# Side-chain substitutions in a nanobody against a Dyadobacter DNA-binding protein

The target was a DNA-binding protein of the UPF0278 family from Dyadobacter.

Target sequence: MDQLDSFDRDIHSMTGFIENIENALALLSLDCNADPAVYAELVRNKMDYAGLLEDVKKKREAYIVSRQQNATGKATAATKKEYDRRNKAYLSTRSNYLKPGDN

Starting nanobody, numbered sequentially: QVKLEESGGGSVQTGGSLRLTCAASGRTYIIFTMGWFRQAPGKEREFVSGIYLYDGSTGYADSVKGRFTISRDNAKNTVDLQMNSLKPEDTAIYYCAASLRPRVSTGPEDYRYWGQGTQVTVSS

In silico complex, binder last:
């Protein structure tokens, strides 16, 4: 699997998750009997995925820069270090939010 | 505000099949994931299978992969668990669970709503 395809798939999924939560929040805000704890949980879930989405976008940018620099023979230790840092953070966070047994 | 009701449990012999159904009612637009957990006597409740209701993405415990199939019917607000090639170690109370998170999780702490459970017994 191409690494960029993997990033784009995750971006697409997280964008959809956020939109679906936003739709539920909109309906819930019209419900005068809604439990505030449920609303708060949905807001927290939305914010979690917004953070993941931002992380994936930054990691994707770092990967593109690193790949371009490696292809031209101009890769630097700083570029590789930044890519490795974001990739490690993404993989750790992604495992918390992906389905069990997904390989 | 969301109610989950299981059905379809029962007794079968080894190699048999059962189909469990979980019906969600009430404020169902807030649930994004539904799944099944099971608990055998003297054991902890363990994840069996789950499905993300919006795109149908599924997850399975390793012990049931290839034998169990989870599916959804969003028009009916139901989720089914087809259990094939049943073994005595599948004997447990099966609980339906629902989560406000758009991701299948193996942790029961991530599920806000629970059904009452339905007994599945697989005899030798």
């Amino acid at each position: 699997m191409d690494q960029l395809d993997s990033f784009d798939r995750d971006i697409h999924s997280m964008t959809g998750f956020i939109e679906n939560i936003e739709n539920a929040l909109a309906l819930l805000s019209l419900d005068c009997n809604a439990d505030p704890a449920v609303y708060a949980e949905l807001v927290r879930n939305k914010m979690d995925y917004a953070g993941l989405l931002e992380d994936v976008k930054k990691k994707r940018e770092a990967y593109i820069v690193s790949r371009q620099q490696n292809a031209t023979g101009k890769a630097t230790a700083a570029t590789k270090k930044e890519y490795d840092r974001r990739n490690k953070a993404y993989l750790s966070t992604r495992s918390n939010y992906l389905k069990p047994g997904d390989n | 505000q969301v109610k989950l009701e299981e059905s379809g449990g029962g007794s079968v012999q080894t190699g048999g099949s059962l189909r469990l159904t979980c019906a969600a009612s009430g404020r169902t637009y807030i649930i994004f994931t539904m799944g099944w957990f099971r608990q055998a006597p003297g054991k902890e409740r363990e994840f069996v299978s789950g499905i993300y209701l919006y795109d149908g993405s599924t997850g399975y415990a390793d012990s049931v992969k290839g034998r169990f199939t989870i599916s959804r019917d969003n028009a009916k607000n139901t989720v089914d668990l087809q259990m094939n090639s049943l073994k005595p170690e599948d004997t447990a109370i099966y609980y339906c669970a629902a989560s406000l998170r758009p991701r299948v999780s193996t942790g029961p702490e991530d599920y806000r709503y629970w059904g009452q459970g339905t007994q599945v017994t697989v005899s030798s």

All structures were computer models, and every effect on binding was predicted from them rather than measured.

## Candidate 1: Y52H/L100V

With Y52H/L100V, the modelled complex seemed much more loosely bound. In CDR2, histidine kept the tyrosine's contact with target F17 but lost its hydrogen bond to N20. In CDR3, valine still met target E41 and kept the backbone hydrogen bond to N45, but no longer reached L42. Either loss could have mattered, and the starting design remained the baseline.

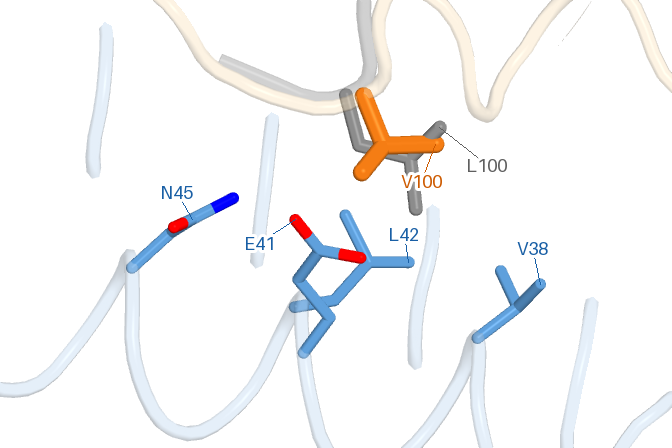
L100V beside target V38, E41, L42 and N45, with the old side chain gray, the new one orange and target residues blue. Throughout, dashed lines are the polar contacts of just the one model drawn; a bond that most other predictions lack is treated as absent in the text.

## Candidate 2: L100F/V104M

After L100F/V104M, the binder was predicted to bind far more loosely. In CDR3, L100 had rested on target E41 and L42, and V104 on K99. The variant could not be placed reliably, so crowding by the bulkier phenylalanine was only a conjecture. Neither substitution was kept.

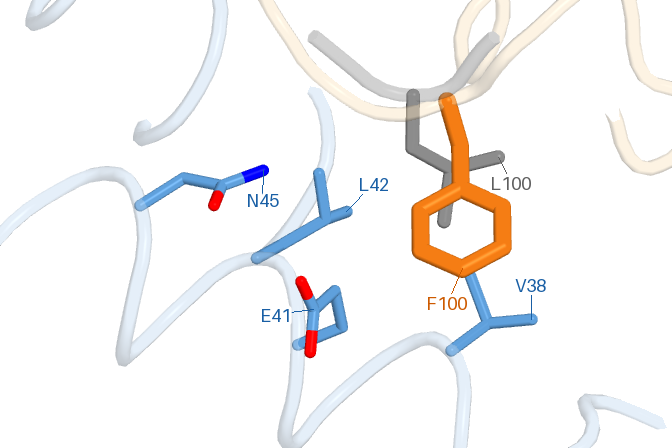
L100F with target V38, E41, L42 and N45.

## Candidate 3: Y29F/S57T

Between Y29F/S57T and the baseline, predicted binding strongly favored the baseline. Y29 in CDR1 had covered target A24, L27 and L28, while S57 in CDR2 only grazed K99. Removing a hydroxyl and adding a methyl are modest changes, but the variant's position was too uncertain for contacts to explain the result.

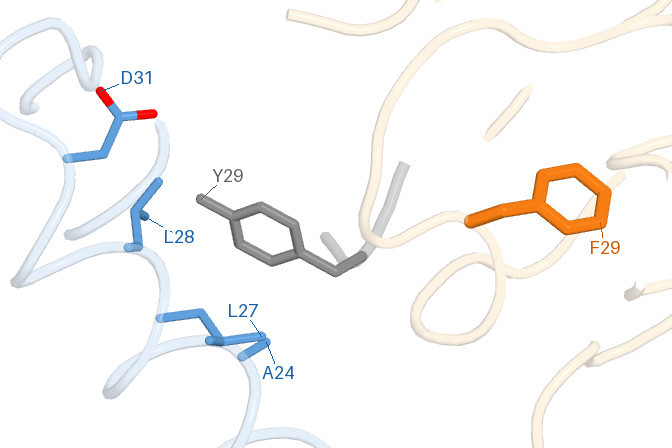
Y29F, laid onto the earlier design's pose, with target A24, L27, L28 and D31.

## Candidate 4: Y54F/P102V

In the computational screen, Y54F/P102V was predicted to weaken binding. F54 in CDR2 still lay against target N20, and V102 in CDR3 met F17, I21 and Y49 as proline had. Binder F32 lost contact with target A24, but the contacts otherwise offered little explanation. The baseline stood.

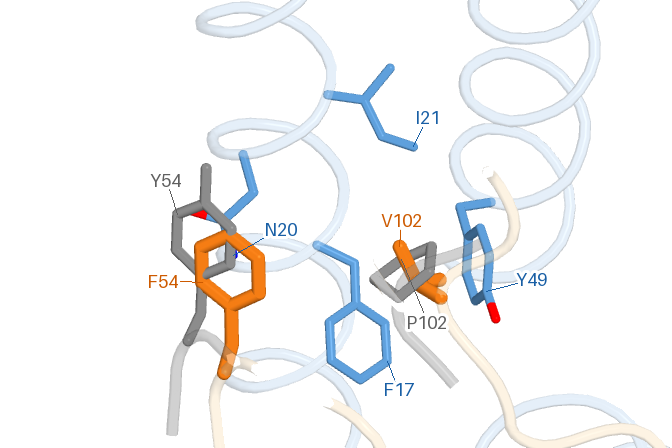
Y54F and P102V with target F17, N20, I21 and Y49.

## Candidate 5: R27S

R27S had essentially no effect on predicted binding. The CDR1 arginine had formed a salt bridge with target D31, which serine merely brushed, and binder Y52 also lost its hydrogen bond to target N20. Neither interaction appeared essential, perhaps because water competes well for such polar groups. R27 was retained.

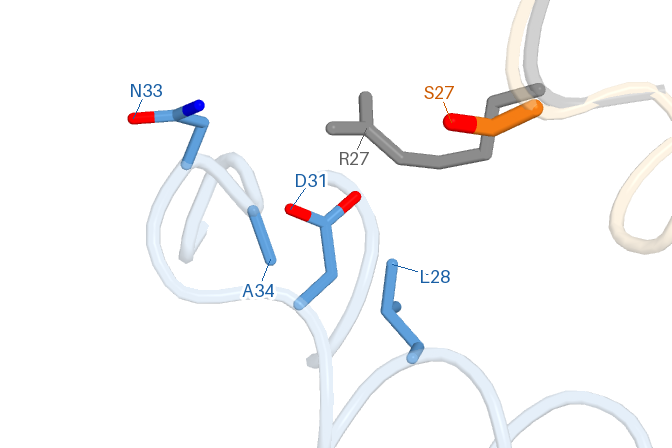
R27S with target L28, D31, N33 and A34.

## Candidate 6: Y52E/R101S

The predicted binding outlook for Y52E/R101S was positive. Glutamate kept contact with target F17 but lost the hydrogen bond to N20. In CDR3, R101 had bonded to target N45 and leaned on Y97, whereas serine only skimmed N45 and Y49. Binder D55 gained contact with target F17, and binder R103 traded several contacts along target N96 to L98 for a backbone hydrogen bond to Y49.

Removing a long arginine may have let the loop settle differently, although neither substitution was tested alone. The pair became the baseline.

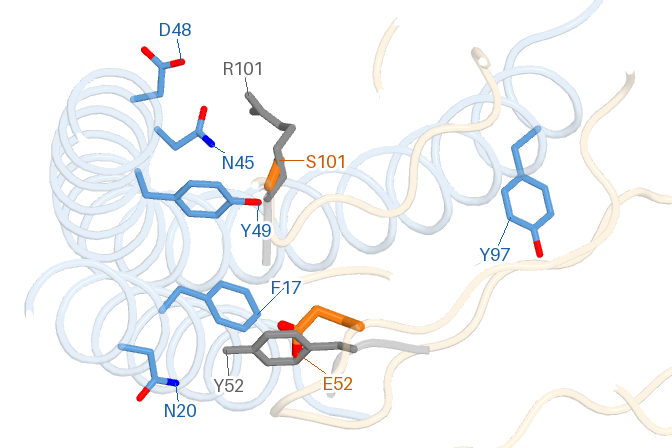
Y52E and R101S with target F17, N20, N45, D48, Y49 and Y97.

## Candidate 7: R27D

With R27D, the modelled complex seemed about as tightly bound as before. The salt bridge to target D31 gave way to neighboring negative charges, which would ordinarily repel. Together with R27S, this suggested that charge mattered little here, though new contacts from binder S57 and R103 might have compensated. R27 stayed.

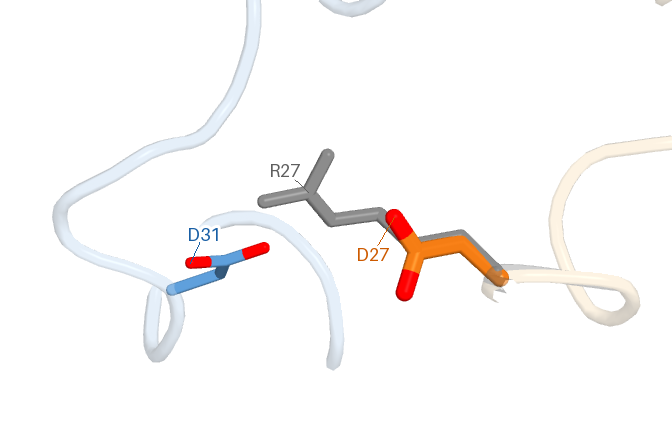
R27D near target D31, with the old binder laid onto the new pose.

## Candidate 8: F32S/P102V

After F32S/P102V, the binder was expected to bind much more loosely. The F32 ring in CDR1 had covered target N20, I21 and A24, while serine made no lasting contact. V102 kept F17 and Y49 but lost I21. Uncovering this largely nonpolar surface was a plausible cost, but valine had also appeared in an earlier weakened variant. Both were discarded.

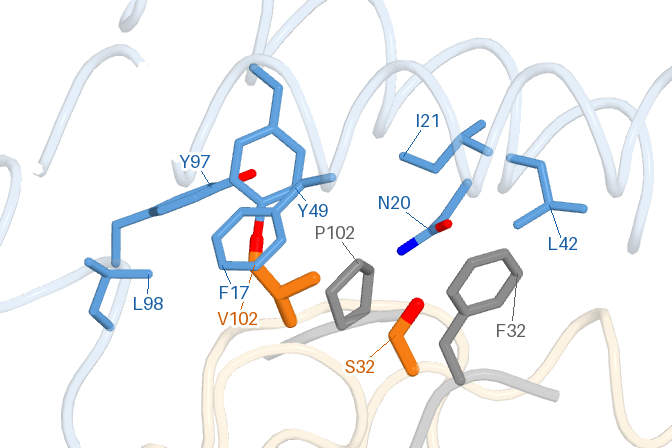
F32S and P102V with target F17, N20, I21, L42, Y49, Y97 and L98.

## Candidate 9: L100I

Between L100I and the baseline, the predicted advantage lay with the baseline. Both isomers touched target V38, E41 and L42 and made the backbone hydrogen bond to N45, although binder R103 lost its bond to target Y49. Isoleucine branches nearer the backbone, so the site may have been sensitive to shape as well as hydrophobicity. That reading also suited the valine and phenylalanine variants.

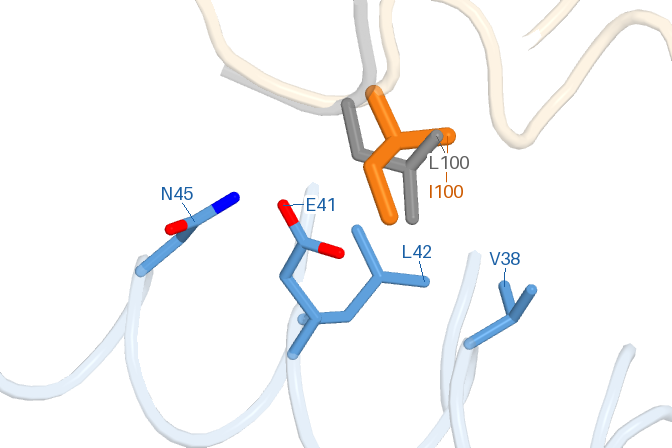
L100I with target V38, E41, L42 and N45.

## Candidate 10: E52F

In the screen, E52F was predicted to strengthen binding. Both side chains touched target F17, but phenylalanine offered an aromatic face in place of a charged group, probably a better match for that ring. Binder F32 also joined F17 as binder D55 left it, and binder R27 gained contact with target L28 and A34. F52 entered the baseline.

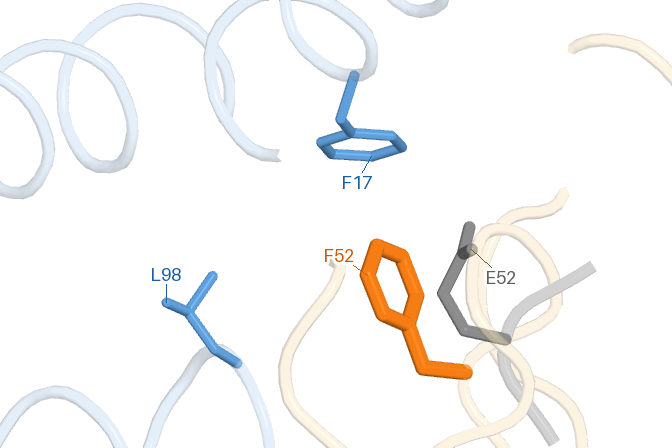
E52F with target F17 and L98.

## Candidate 11: Y29R/G59V

Y29R/G59V weakened predicted binding. Y29 had spanned target A24, L27 and L28, but arginine held only L27. In CDR2, valine reached target P100, where glycine had made no stable contact. That addition apparently failed to offset exchanging a broad ring for a flexible, charged chain on a nonpolar patch. The pair was dropped.

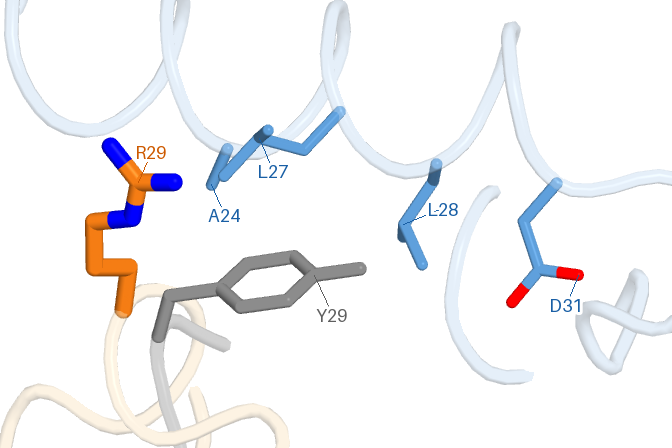
Y29R with target A24, L27, L28 and D31.

## Candidate 12: F52I

The predicted binding outlook for F52I was negative. Isoleucine made no consistent target contact, and binder F32 also left target F17. Hydrophobicity alone thus seemed insufficient. The position probably needed reach as well, since tyrosine, histidine, glutamate and phenylalanine had all touched F17. F52 stayed.

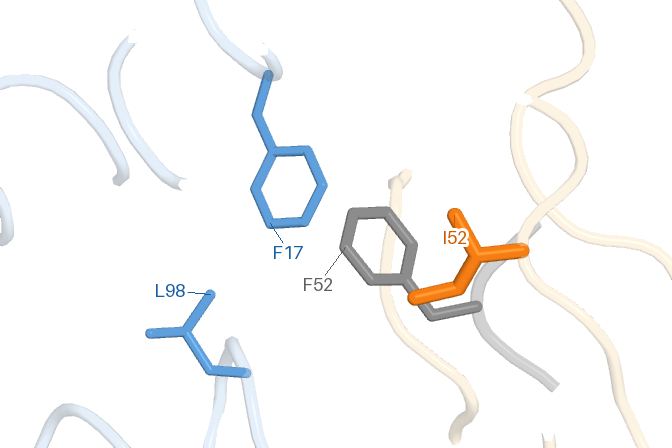
F52I with target F17 and L98.

## Candidate 13: R27L/Y29R

With R27L/Y29R, the modelled complex seemed far more loosely bound. The new leucine met target L27 and L28 but gave up the D31 salt bridge and the A34 contact. Binder R29 again lost target A24 and L28. Because position 27 had tolerated other replacements, suspicion fell mainly on Y29R, without isolating it. The baseline was unchanged.

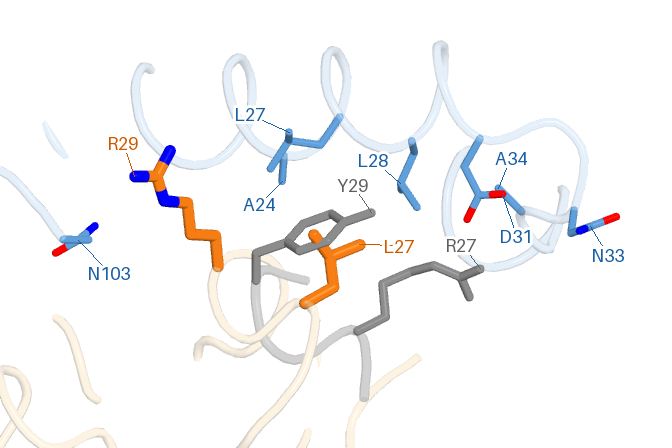
R27L and Y29R with target A24, L27, L28, D31, N33 and A34.

## Candidate 14: I30G/Y54F

After I30G/Y54F, the binder was predicted to bind more loosely. In CDR1, I30 had rested on target L42, which glycine scarcely touched. F54 preserved the tyrosine's packing on target G16, F17 and N20 but, lacking a hydroxyl, lost the hydrogen bond to the F17 backbone. Either loss could have contributed, and neither substitution was kept.

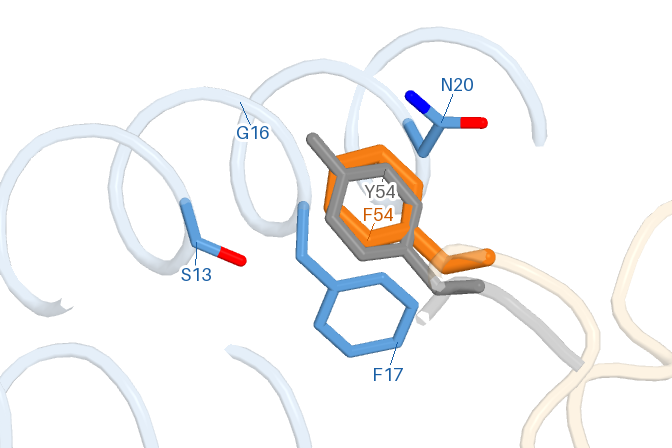
Y54F with target S13, G16, F17 and N20.

## Candidate 15: P102M/V104E

Between P102M/V104E and the baseline, predicted binding favored the baseline by a wide margin. Methionine kept target F17 and Y49 and added a backbone hydrogen bond to Y49. Glutamate kept the valine's contact with target P100 and bonded to N96 through the backbone. However, binder F52 left target F17, and binder Y54 lost its bond there. The new CDR3 bonds may have come at the expense of CDR2.

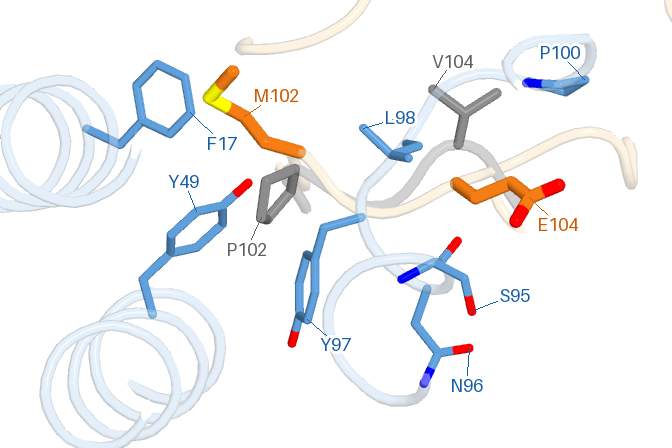
P102M and V104E with target F17, Y49, S95, N96, Y97, L98 and P100.

## Candidate 16: I30T/P102H

In the screen, I30T/P102H was predicted to strengthen binding. Threonine touched target L28 and V38 as well as the L42 that isoleucine had met. Histidine kept F17 and Y49 and added Y97, while binder Y54 gained a hydrogen bond to the backbone of target S13.

A flat ring may have suited this aromatic cluster better than proline, valine or methionine, and the compact threonine may have fitted more closely. The credit could not be divided, and both entered the baseline.

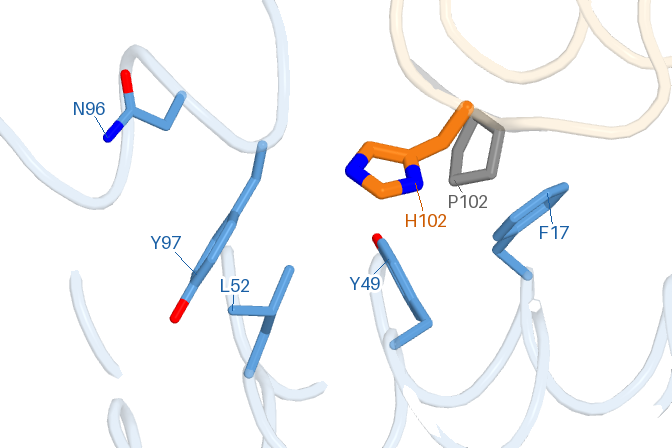
P102H with target F17, Y49, L52, N96 and Y97.

## Candidate 17: T30F/L100H

T30F/L100H weakened predicted binding. Phenylalanine kept target L28 and V38 but lost L42, while histidine reproduced the leucine's contacts with V38, E41, L42 and N45. Binder H102 gained a hydrogen bond to target D48, but binder F32 lost N20. The rings may have been too bulky for this shared surface, and the pair was dropped.

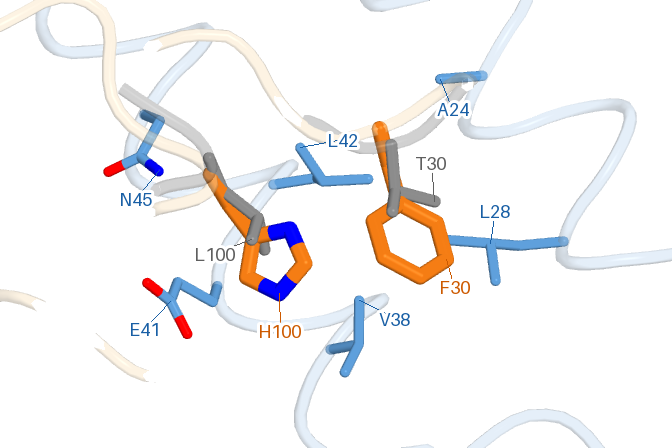
T30F and L100H with target A24, L28, V38, E41, L42 and N45.

## The resulting design

Candidate 16 was the best overall, carrying I30T/Y52F/R101S/P102H relative to the start. It was predicted to bind far better than the starting nanobody, through a confidently modelled interface.

Final sequence: QVKLEESGGGSVQTGGSLRLTCAASGRTYTIFTMGWFRQAPGKEREFVSGIFLYDGSTGYADSVKGRFTISRDNAKNTVDLQMNSLKPEDTAIYYCAASLSHRVSTGPEDYRYWGQGTQVTVSS

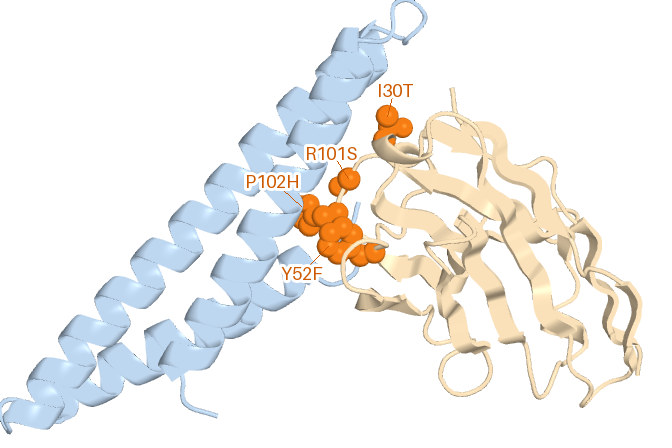
The final complex, with the target pale blue, the binder pale orange and side chains that differ from the start as orange spheres.

## What the target asked of a binder

The predictions favored rings around target F17: binder F32, F52, Y54 and H102, with Y54 also bonding to the target backbone and H102 reaching target Y49 and Y97. Only at position 52 was the preference isolated, with phenylalanine preferred over glutamate and isoleucine.

On the neighboring helical surface, they favored tyrosine at binder position 29 over target A24, L27 and L28, a compact threonine at 30 against L28, V38 and L42, and leucine at 100 against V38, E41 and L42. A small serine was accommodated at binder position 101, and position 27 tolerated either charge. Binder R112 kept its salt bridge to target E41 but was never varied.

The predictions disfavored replacing binder L100, even with its isomer. On the weaker evidence of paired substitutions, they also argued against arginine at binder position 29, glycine or phenylalanine at 30, serine at 32, removal of the Y54 hydroxyl, and valine or methionine at 102. Overall, well-fitted packing appeared to count for more than added hydrogen bonds or charge pairing.